# Antibody Fv design against a Streptomycetaceae HNH endonuclease

Target, an HNH endonuclease from Streptomycetaceae (possibly a single domain of it): MKSHSKRREAIARGNNAAARLRRAVRKAVRGTCARCLTDYLPSAVDIDHIIPLSRGGEDVDSNVQVLCKLCHKLKTNEDFNRKPLPF

Starting Fv, numbered sequentially along each chain: VH: EVQLVESGGGVVQPGRSLRLSCAASGFTLSDYAMHWVRQAPGKGLEWVAVITWFLDEKYYADSVKGRFTISRDNSKSTLYLQMNNLRAEDTAVYYCARGPSSDSFRGDGGGGYFDYWGQGTLVTVSS VL: QSVLTQPPSVSAAPGQKVTISCSGSSSNVGFFDVSWYQQLPGTAPKLLIYDNNKRPSGIPDRFSGSKSGTSATLGITGLQTGDEADYYCGTADPLLASWVFGGGTKLTVL

Predicted complex (target, then binder):
């Protein structure tokens, strides 16, 4: 069956980047927070869109990051308390 | 015994490139986040970059982003810093430093610390 | 200006006690554990205190650390001439997405 190989290639090329990163964290049993630079168990992190989808961000590898719960809360506050990006 | 030994420093002109090495022994390099920290002559410590064990993700201080690249070769137990387009303000002693082990990982994040440091290697960027 | 504020220098006589402050913000010192580093003249930094108040093996108990609010403190009792060094605090800063150090404090033992 060749359909699984083509679907895996399509997933790897762009769509579902947040889901791919979540799976990578689970497989590694740890992820590094992009802000505090410390390793956490998978249950202690969220997968974050650097530019939120609501502000035109895409679900692509260049727009996803691992954040611990604390850094995610700080980043979320920044997103709601800042002026919209010009793009 | 854990040891970190930097090499590759020297005098270079602005706009040139230099590659630093950090030879690690006494531990498995791939099990640790590894950092570069620099110190300009007579000044304080400045964090430069990290490479994580998780997917070898790389993060940089704003002052070096786009110019410096951290990497490692786990088979040689060696950490690297490629420094391109060097500027006078990059003049410093460069240290490699080891982050905490997975055994000290707390699950809720403690912010980390640097438990072992090399002796440093001097980079001078001068006309 | 460093993100974490330390006094530039402190001094005291042998046998006395000093404290070195490290003032940060709610987003760094207020959230994350602080570590302290000793840098003897002409040498690399050495970890002195981690997780706010813990000593690595080989660090004598006359070195101590504490944290309250957005400020951390290194305490040194029984000062010796060999304690003359620069001392740095450090912690994570998620707003800068980096590690940050204090500007350093030069300790002179008179």
């Amino acid at each position: 069956m060749k359909s699984h190989s083509k679907r895996r290639e399509a997933i790897a090329r762009g769509n579902n980047a947040a889901a791919r990163l979540r799976r990578a964290v689970r497989k590694a049993v740890r992820g590094t927070c992009a802000r505090c630079l410390t390793d956490y168990l998978p249950s202690a992190v969220d997968i974050d869109h650097i530019i939120p989808l609501s502000r035109g961000g895409e679900d692509v590898d260049s727009n996803v990051q691992v954040l611990c719960k604390l850094c995610h809360k700080l980043k979320t506050n920044e997103d709601f308390n800042r002026k919209p990006l010009p793009f | 015994e854990v040891q970190l030994v930097e090499s590759g420093g020297g005098v270079v002109q602005p706009g040139r490139s230099l590659r630093l090495s950090c030879a690690a022994s006494g531990f498995t390099l791939s099990d640790y986040a590894m950092h570069w920290v620099r110190q300009a002559p007579g000044k304080g410590l400045e964090w430069v970059a990290v490479i994580t064990w998780f997917l070898d993700e790389k993060y940089y201080a704003d002052s070096v982003k786009g110019r410096f690249t951290i990497s490692r070769d786990n088979s040689k137990s060696t950490l690297y810093l490629q420094m391109n387009n060097l500027r006078a303000e990059d003049t410093a002693v460069y240290y490699c430093a080891r982050g905490p082990s997975s055994d000290s990982f707390r699950g809720d994040g403690g912010g980390g610390y640097f438990d072992y440091w090399g002796q440093g290697t001097l980079v001078t960027v001068s006309s | 200006q460093s993100v974490l504020t330390q006094p530039p220098s402190v001094s005291a006589a042998p046998g006395q006690k000093v404290t070195i402050s490290c003032s940060g913000s709610s987003s760094n010192v207020g959230f994350f554990d602080v570590s302290w580093y000793q840098q003897l003249p002409g040498t690399a930094p050495k970890l002195l205190i981690y997780d706010n108040n813990k000593r690595p093996s080989g660090i004598p108990d006359r070195f101590s650390g504490s944290k309250s609010g957005t400020s951390a403190t290194l305490g040194i009792t029984g000062l010796q001439t060999g304690d003359e060094a620069d001392y740095y605090c450090g912690t994570a800063d998620p707003l800068l997405a980096s590690w940050v150090f204090g500007g350093g404090t030069k300790l002179t033992v008179l």

All structures and changes in binding described here were computed, and none was confirmed by measurement.

Step 1. VH W53Y/F54M with VL F32W was predicted to weaken binding greatly. In the starting design, VH Trp53 in CDR-H2 lay against target Arg30 and Asp39, VH Phe54 covered target Leu21, Ala24, Val25, Ala28 and Gly31, and VL Phe32 in CDR-L1 met target Cys36 and Leu70. The variant could not be placed reliably, so the loss could not be traced to any one substitution.

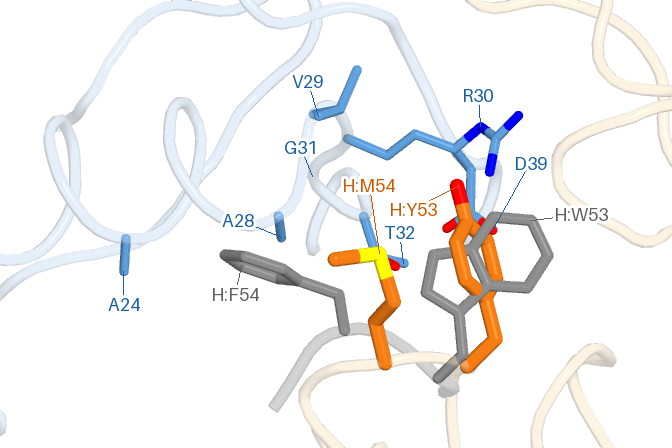
VH W53Y/F54M laid onto the earlier pose near target Ala28, Arg30 and Asp39, with old side chains gray, new ones orange and target residues blue. In every panel, a dashed line is a polar contact in that particular model; the text goes by what most predictions agree on, which may be fewer bonds.

Step 2. VH D108Y ranked about level with the starting design and was not kept. Aspartate and tyrosine at this CDR-H3 position both only grazed target Tyr40, so the added ring apparently found little to pack against.

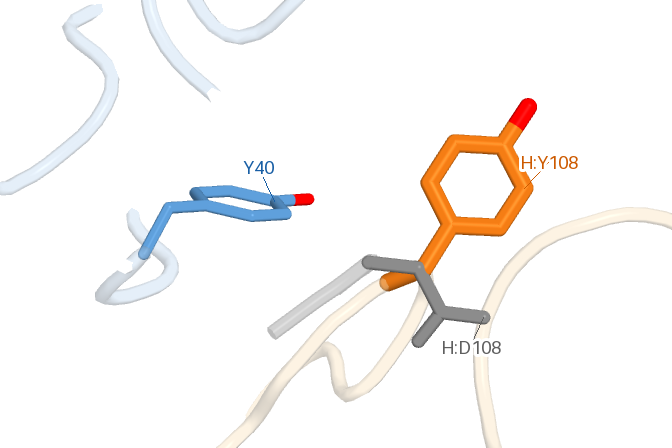
VH D108Y beside target Tyr40.

Step 3. VH D103T/G112N, both in CDR-H3, was expected to enhance affinity and became the best design so far. VH Gly112 had hardly reached target Thr38, whereas asparagine packed against it and formed a hydrogen bond, a natural pairing of amide and hydroxyl. VH Thr103 brushed target Arg30, where the aspartate had made no stable contact, and VH Ser102 gained a backbone hydrogen bond to that arginine. Either substitution may have contributed.

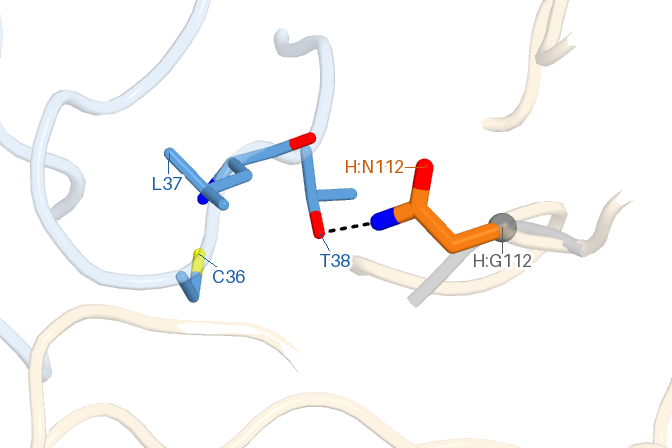
VH G112N near target Cys36, Leu37 and Thr38, with the old binder laid onto the new pose.

Step 4. With VL A92V the modelled interaction got stronger, and the substitution was carried forward. This CDR-L3 residue rested on target Cys36 both before and after, and VL Pro94 now reached the same cysteine. The slightly larger nonpolar side chain probably filled the space around Cys36 more snugly.

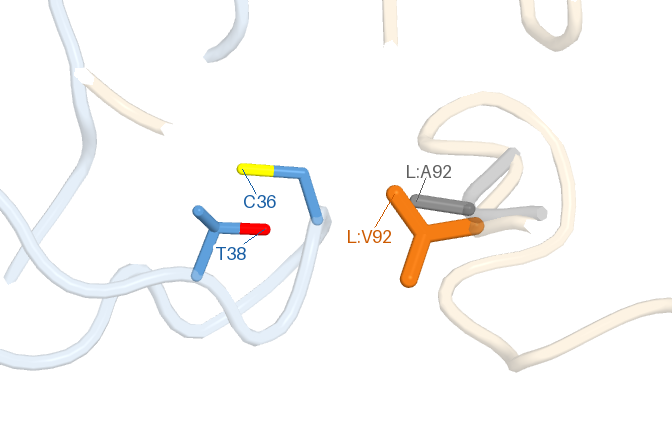
VL A92V next to target Cys36 and Thr38.

Step 5. VH W53F with VL P94I ranked far worse than the best design so far. VH Trp53 had packed on target Ala28, Arg30 and Asp39 and hydrogen-bonded to Asp39. VL Pro94 in CDR-L3 had made a backbone hydrogen bond to target Arg35 while lying against Cys36, Cys71 and Leu74. The variant bound in a different modelled pose, with VH Phe53 on target Leu41 and VL Ile94 among target Arg20, Leu21 and Asp61. Losing the rigid proline may have unsettled its loop, although the pair was not separated here.

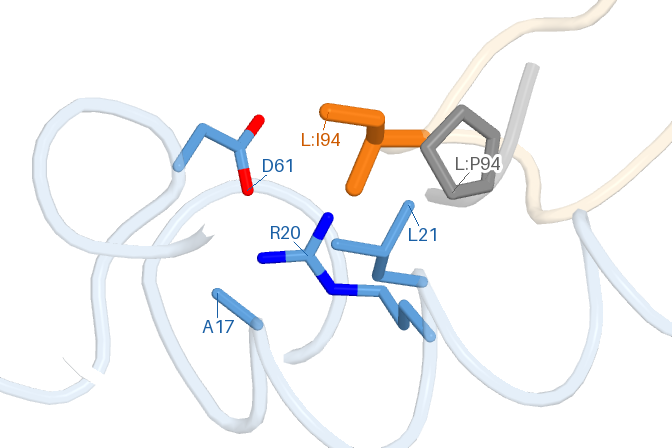
VL P94I near target Arg20, Leu21 and Asp61, with the old binder laid onto the new pose.

Step 6. VH F54V with VL F32I/V92L underperformed badly in silico. It removed the VH Phe54 ring from the hydrophobic patch around target Val25, and altered both VL residues where they met target Cys36. No trustworthy pose emerged. All the replacements were nonpolar, which suggests that shape mattered as well as hydrophobicity.

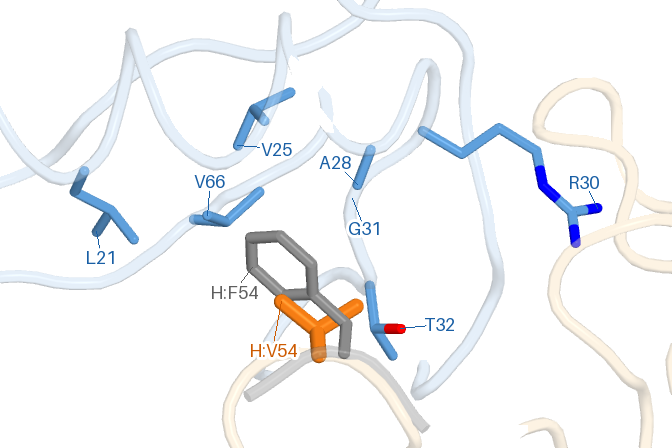
VH F54V laid onto the earlier pose near target Leu21, Val25, Ala28 and Val66.

Step 7. VH D108R with VL V92R was expected to reduce affinity sharply. VH Asp108 had only skimmed target Tyr40, while VL Val92 had sat against target Cys36. The variant's placement was uncertain, but a long, charged arginine would plausibly fit poorly in the close nonpolar site that valine had occupied.

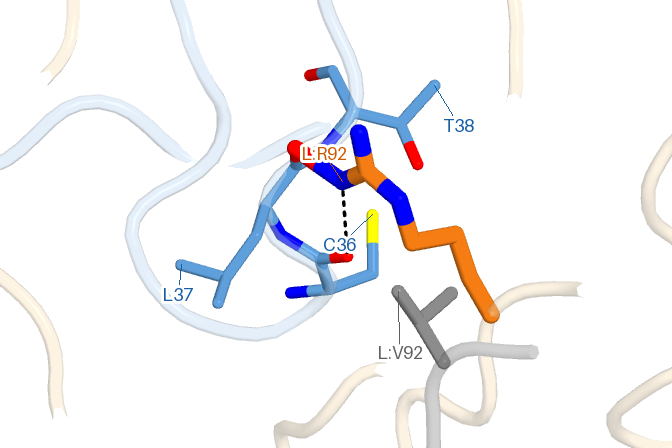
VL V92R near target Cys36, Leu37 and Thr38.

Step 8. VL F31S left predicted binding about unchanged and was not adopted. The CDR-L1 phenylalanine had packed on target Leu70, which serine scarcely reached, and VL Ala97 lost its contact with target Arg35. Meanwhile, VH Gly110 gained a backbone-to-backbone hydrogen bond with target Asp39. The ring was either of little value or offset by that bond.

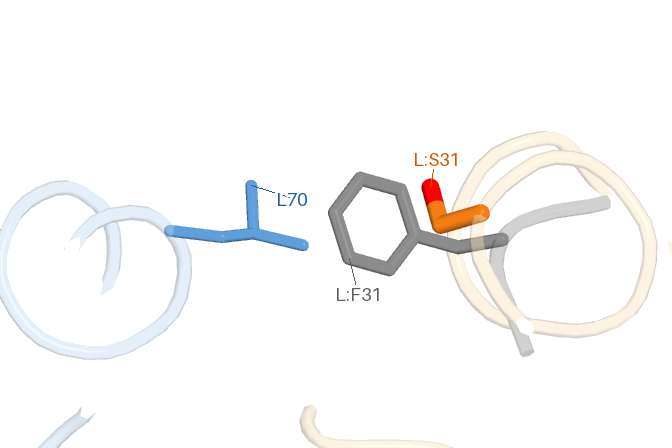
VL F31S beside target Leu70.

Step 9. VH S101I/D108E weakened the modelled interaction. The original CDR-H3 residues had lightly touched target Asp39 and Tyr40, respectively, and neither replacement held a contact. VH Thr103 gained a backbone hydrogen bond to target Arg30, but VH Phe54 lost target Val66 and VL Pro94 lost target Cys36. The cost may therefore have come from looser packing elsewhere.

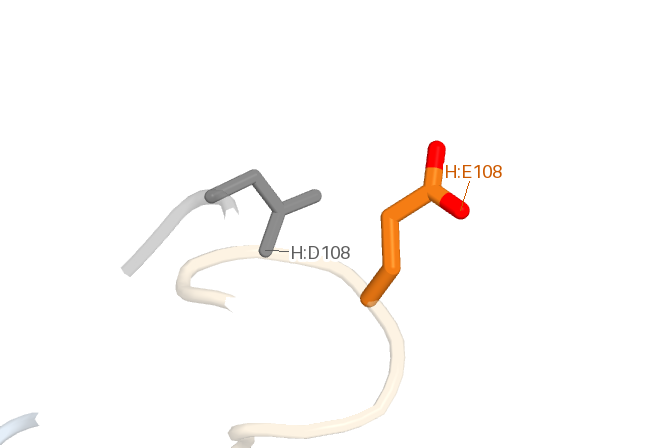
VH D108E with the old binder laid onto the new pose and no target residue close enough to be drawn.

Step 10. VH F54V, on its own, ranked worse than the best design so far. Phenylalanine had spanned target Leu21, Ala24, Val25, Ala28, Gly31 and Val66, whereas valine packed only on target Arg30. Neighbouring VH Trp53 also stopped packing on target Ala28 and Asp39, and a new contact between VH Phe105 and target Tyr40 did not make up the difference. Valine appeared too short to cover this largely helical patch.

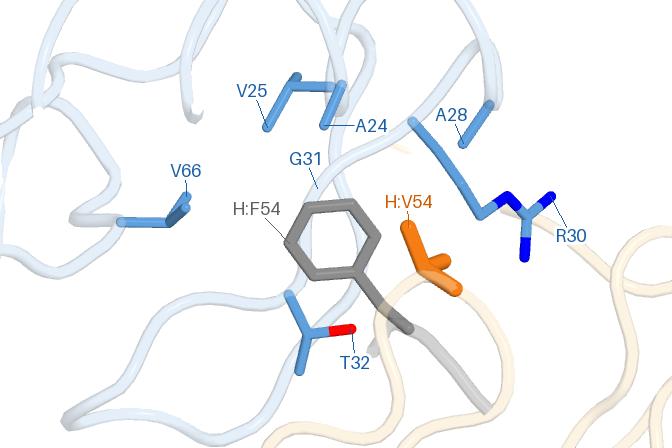
VH F54V near target Ala24, Val25, Ala28 and Arg30.

Step 11. VH L55M with VL S26R/F32P was predicted to weaken binding substantially. VH Met55 in CDR-H2 packed on target Leu21, which leucine had only grazed, and VL Arg26 in CDR-L1 newly reached target Pro86 and Phe87. VL Pro32, however, kept neither of the phenylalanine's contacts with target Cys36 and Leu70, and VL Pro94 lost target Leu74. Gains elsewhere, including VL Phe31 on Cys36, did not compensate. Losing the ring and constraining the loop at position 32 was a plausible cause, though it was not isolated.

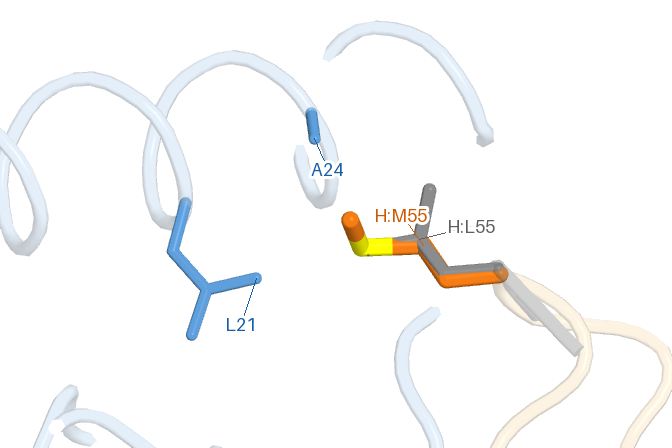
VH L55M beside target Leu21 and Ala24.

Step 12. VL P94W/L95D made the modelled interaction much weaker. VL Pro94 had nestled against target Cys36, Cys71 and Leu74, with VL Leu95 also on Leu74. The variant had no dependable pose. A bulky indole and a carboxylate both seemed poor matches for this compact, nonpolar surface.

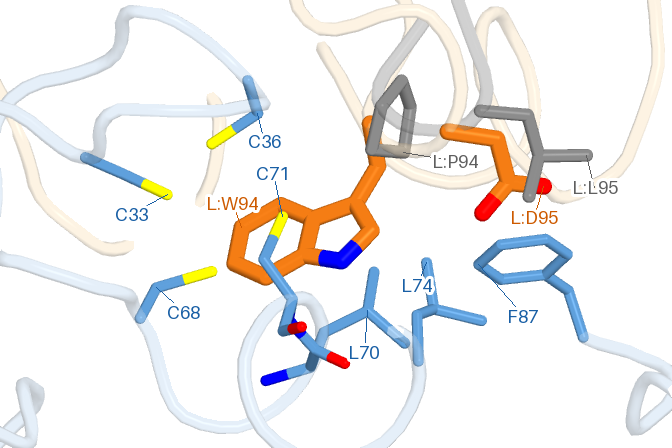
VL P94W/L95D laid onto the earlier pose near target Cys36, Cys71 and Leu74.

Step 13. VH D108E with VL S98N underperformed the best design so far in silico. VH Glu108 lost the aspartate's faint contact with target Tyr40. In CDR-L3, VL Ser98 had brushed target Arg35 and Leu37, while asparagine brushed only Arg35, and VL Ala97 no longer packed on that arginine. These small changes did not clearly explain the decline.

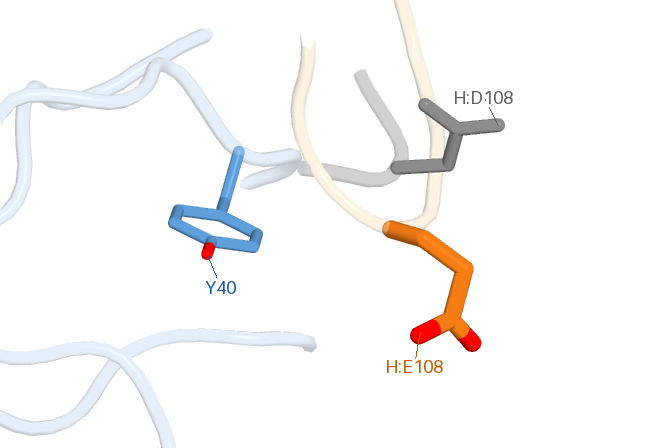
VH D108E near target Tyr40.

Step 14. VH W53F with VL F31S/A97V was predicted to strengthen binding and became the best design so far. VH Phe53 stayed on target Arg30 but gave up the tryptophan's contacts with Ala28 and Asp39, including the hydrogen bond. VL Ser31 hardly touched target Leu70, and VL Val97 in CDR-L3 packed on target Arg35 as alanine had. CDR-H3 gained backbone-to-backbone hydrogen bonds, from VH Asp108 to target Leu41 and from VH Gly110 to target Asp39, and Asp108 also packed on target Ala44. This pairing may have driven the gain, but no single substitution could be credited. Since Phe53 was tolerated here, VL P94I became the likelier cause of the loss in step 5.

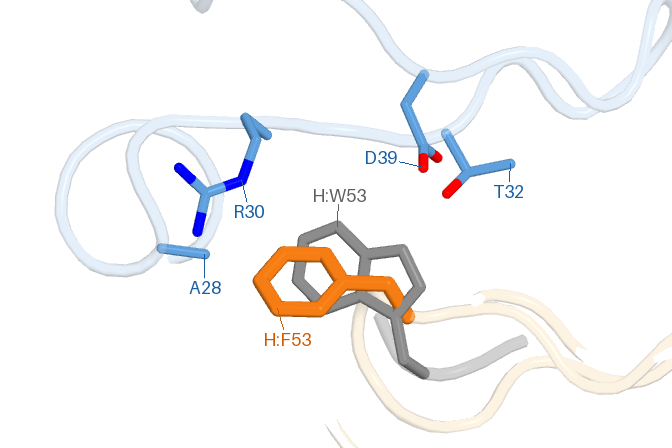
VH W53F near target Ala28, Arg30 and Asp39.

Step 15. VH F53V/G109V with VL P94E was expected to reduce affinity greatly. It took the VH Phe53 ring off target Arg30, added a branched side chain to CDR-H3 near target Asp39 and Tyr40, and put a charge where VL Pro94 had packed around target Cys36 and Leu74. The complex could not be modelled with confidence, leaving each substitution's share unknown.

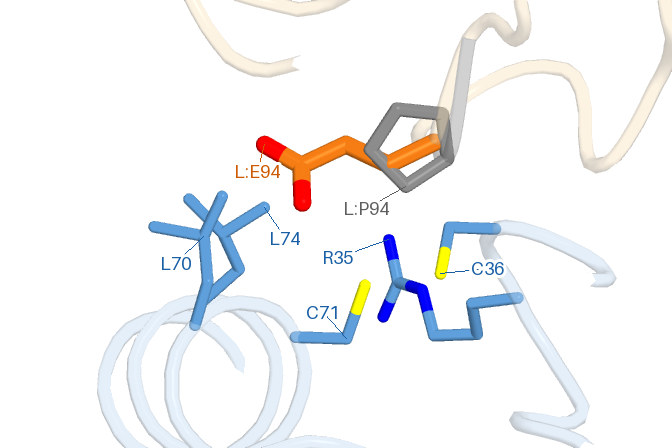
VL P94E laid onto the earlier pose near target Arg35, Cys36, Cys71 and Leu74.

Step 16. VH E57S made no appreciable difference to the ranking and was not retained. The CDR-H2 glutamate had only skimmed target Thr32 and serine made no lasting contact, consistent with a position at the margin of the interface.

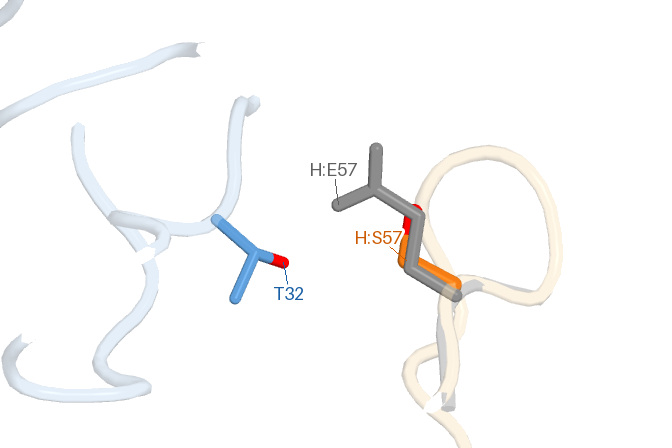
VH E57S near target Thr32.

Step 17. VH G109D with VL S31A outperformed the best design so far in silico and replaced it. VH Gly109 had lightly touched target Asp39 and Tyr40, whereas aspartate packed against Tyr40. VL Ala31 exchanged the serine's faint contact with target Leu70 for packing on Phe87, at the end of the target chain. Each small side chain thus found an aromatic partner, and either could have helped.

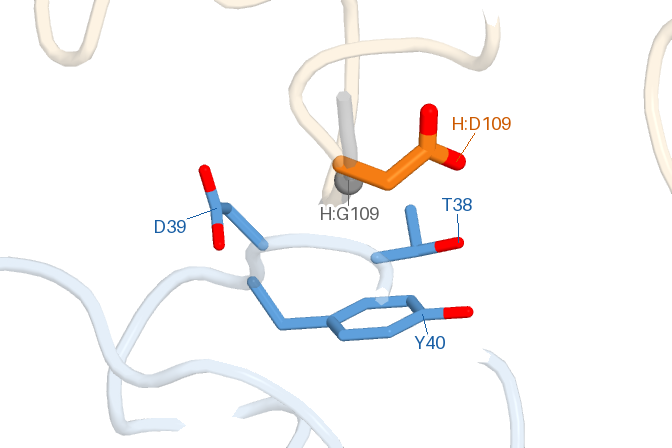
VH G109D near target Thr38, Asp39 and Tyr40.

Step 18. VH F54I with VL V97E ranked far worse than the best design so far. VL Glu97 formed a salt bridge with target Arg35 in place of the valine's packing, but VH Ile54 retained only target Ala28 from the broad patch that phenylalanine had covered. The lost coverage, echoing step 10, probably outweighed any benefit from the charge pair, though a cost from the glutamate could not be excluded.

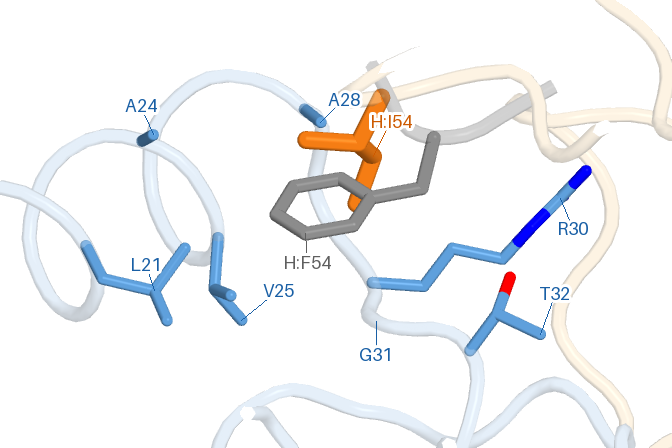
VH F54I near target Leu21, Val25, Ala28 and Gly31.

The best design overall came from step 17 and carried VH W53F/D103T/G109D/G112N and VL F31A/A92V/A97V. It ranked far better than the starting design, and its interface was predicted with confidence.

Final Fv: VH: EVQLVESGGGVVQPGRSLRLSCAASGFTLSDYAMHWVRQAPGKGLEWVAVITFFLDEKYYADSVKGRFTISRDNSKSTLYLQMNNLRAEDTAVYYCARGPSSTSFRGDDGGNYFDYWGQGTLVTVSS VL: QSVLTQPPSVSAAPGQKVTISCSGSSSNVGAFDVSWYQQLPGTAPKLLIYDNNKRPSGIPDRFSGSKSGTSATLGITGLQTGDEADYYCGTVDPLLVSWVFGGGTKLTVL

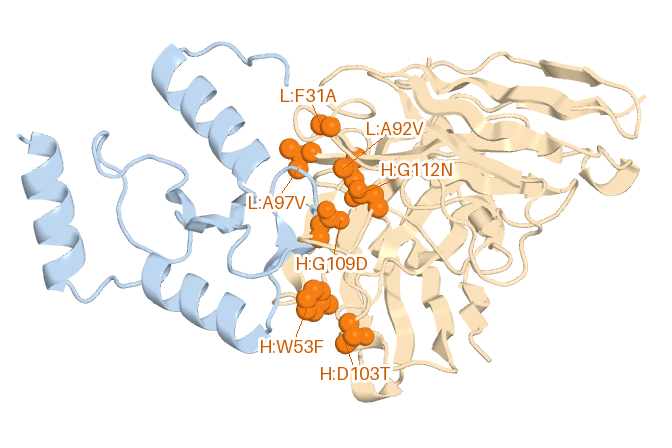
The final complex, with the target pale blue, the binder pale orange and side chains that differ from the start shown as orange spheres.

On this target, the predictions favor nonpolar packing at two sites. At the first, VH Phe54 covered the patch around target Leu21, Ala24, Val25 and Ala28, and an aromatic residue at VH 53 lay on target Arg30. At the second, VL Phe32, Val92 and Pro94 gathered around target Cys36, with VL Leu95 on target Leu74 and VL Val97 on target Arg35. VH Trp47 and Tyr59 added aromatic packing on target Leu37 and were never varied.

Along target Thr38 to Leu41, the predictions favor small or polar CDR-H3 residues: VH Asn112 for its hydrogen bond to Thr38, VH Asp109 against Tyr40, and VH Asp108 and Gly110 for backbone pairing. A small residue sufficed at VL 31, where alanine met target Phe87.

The clearest thing to avoid is replacing the VH Phe54 ring with a short aliphatic side chain. Replacing VL Phe32 or Pro94, going beyond valine in size at VL 92, or putting charge on the nonpolar CDR-L3 contacts also accompanied large predicted losses, though always alongside other substitutions.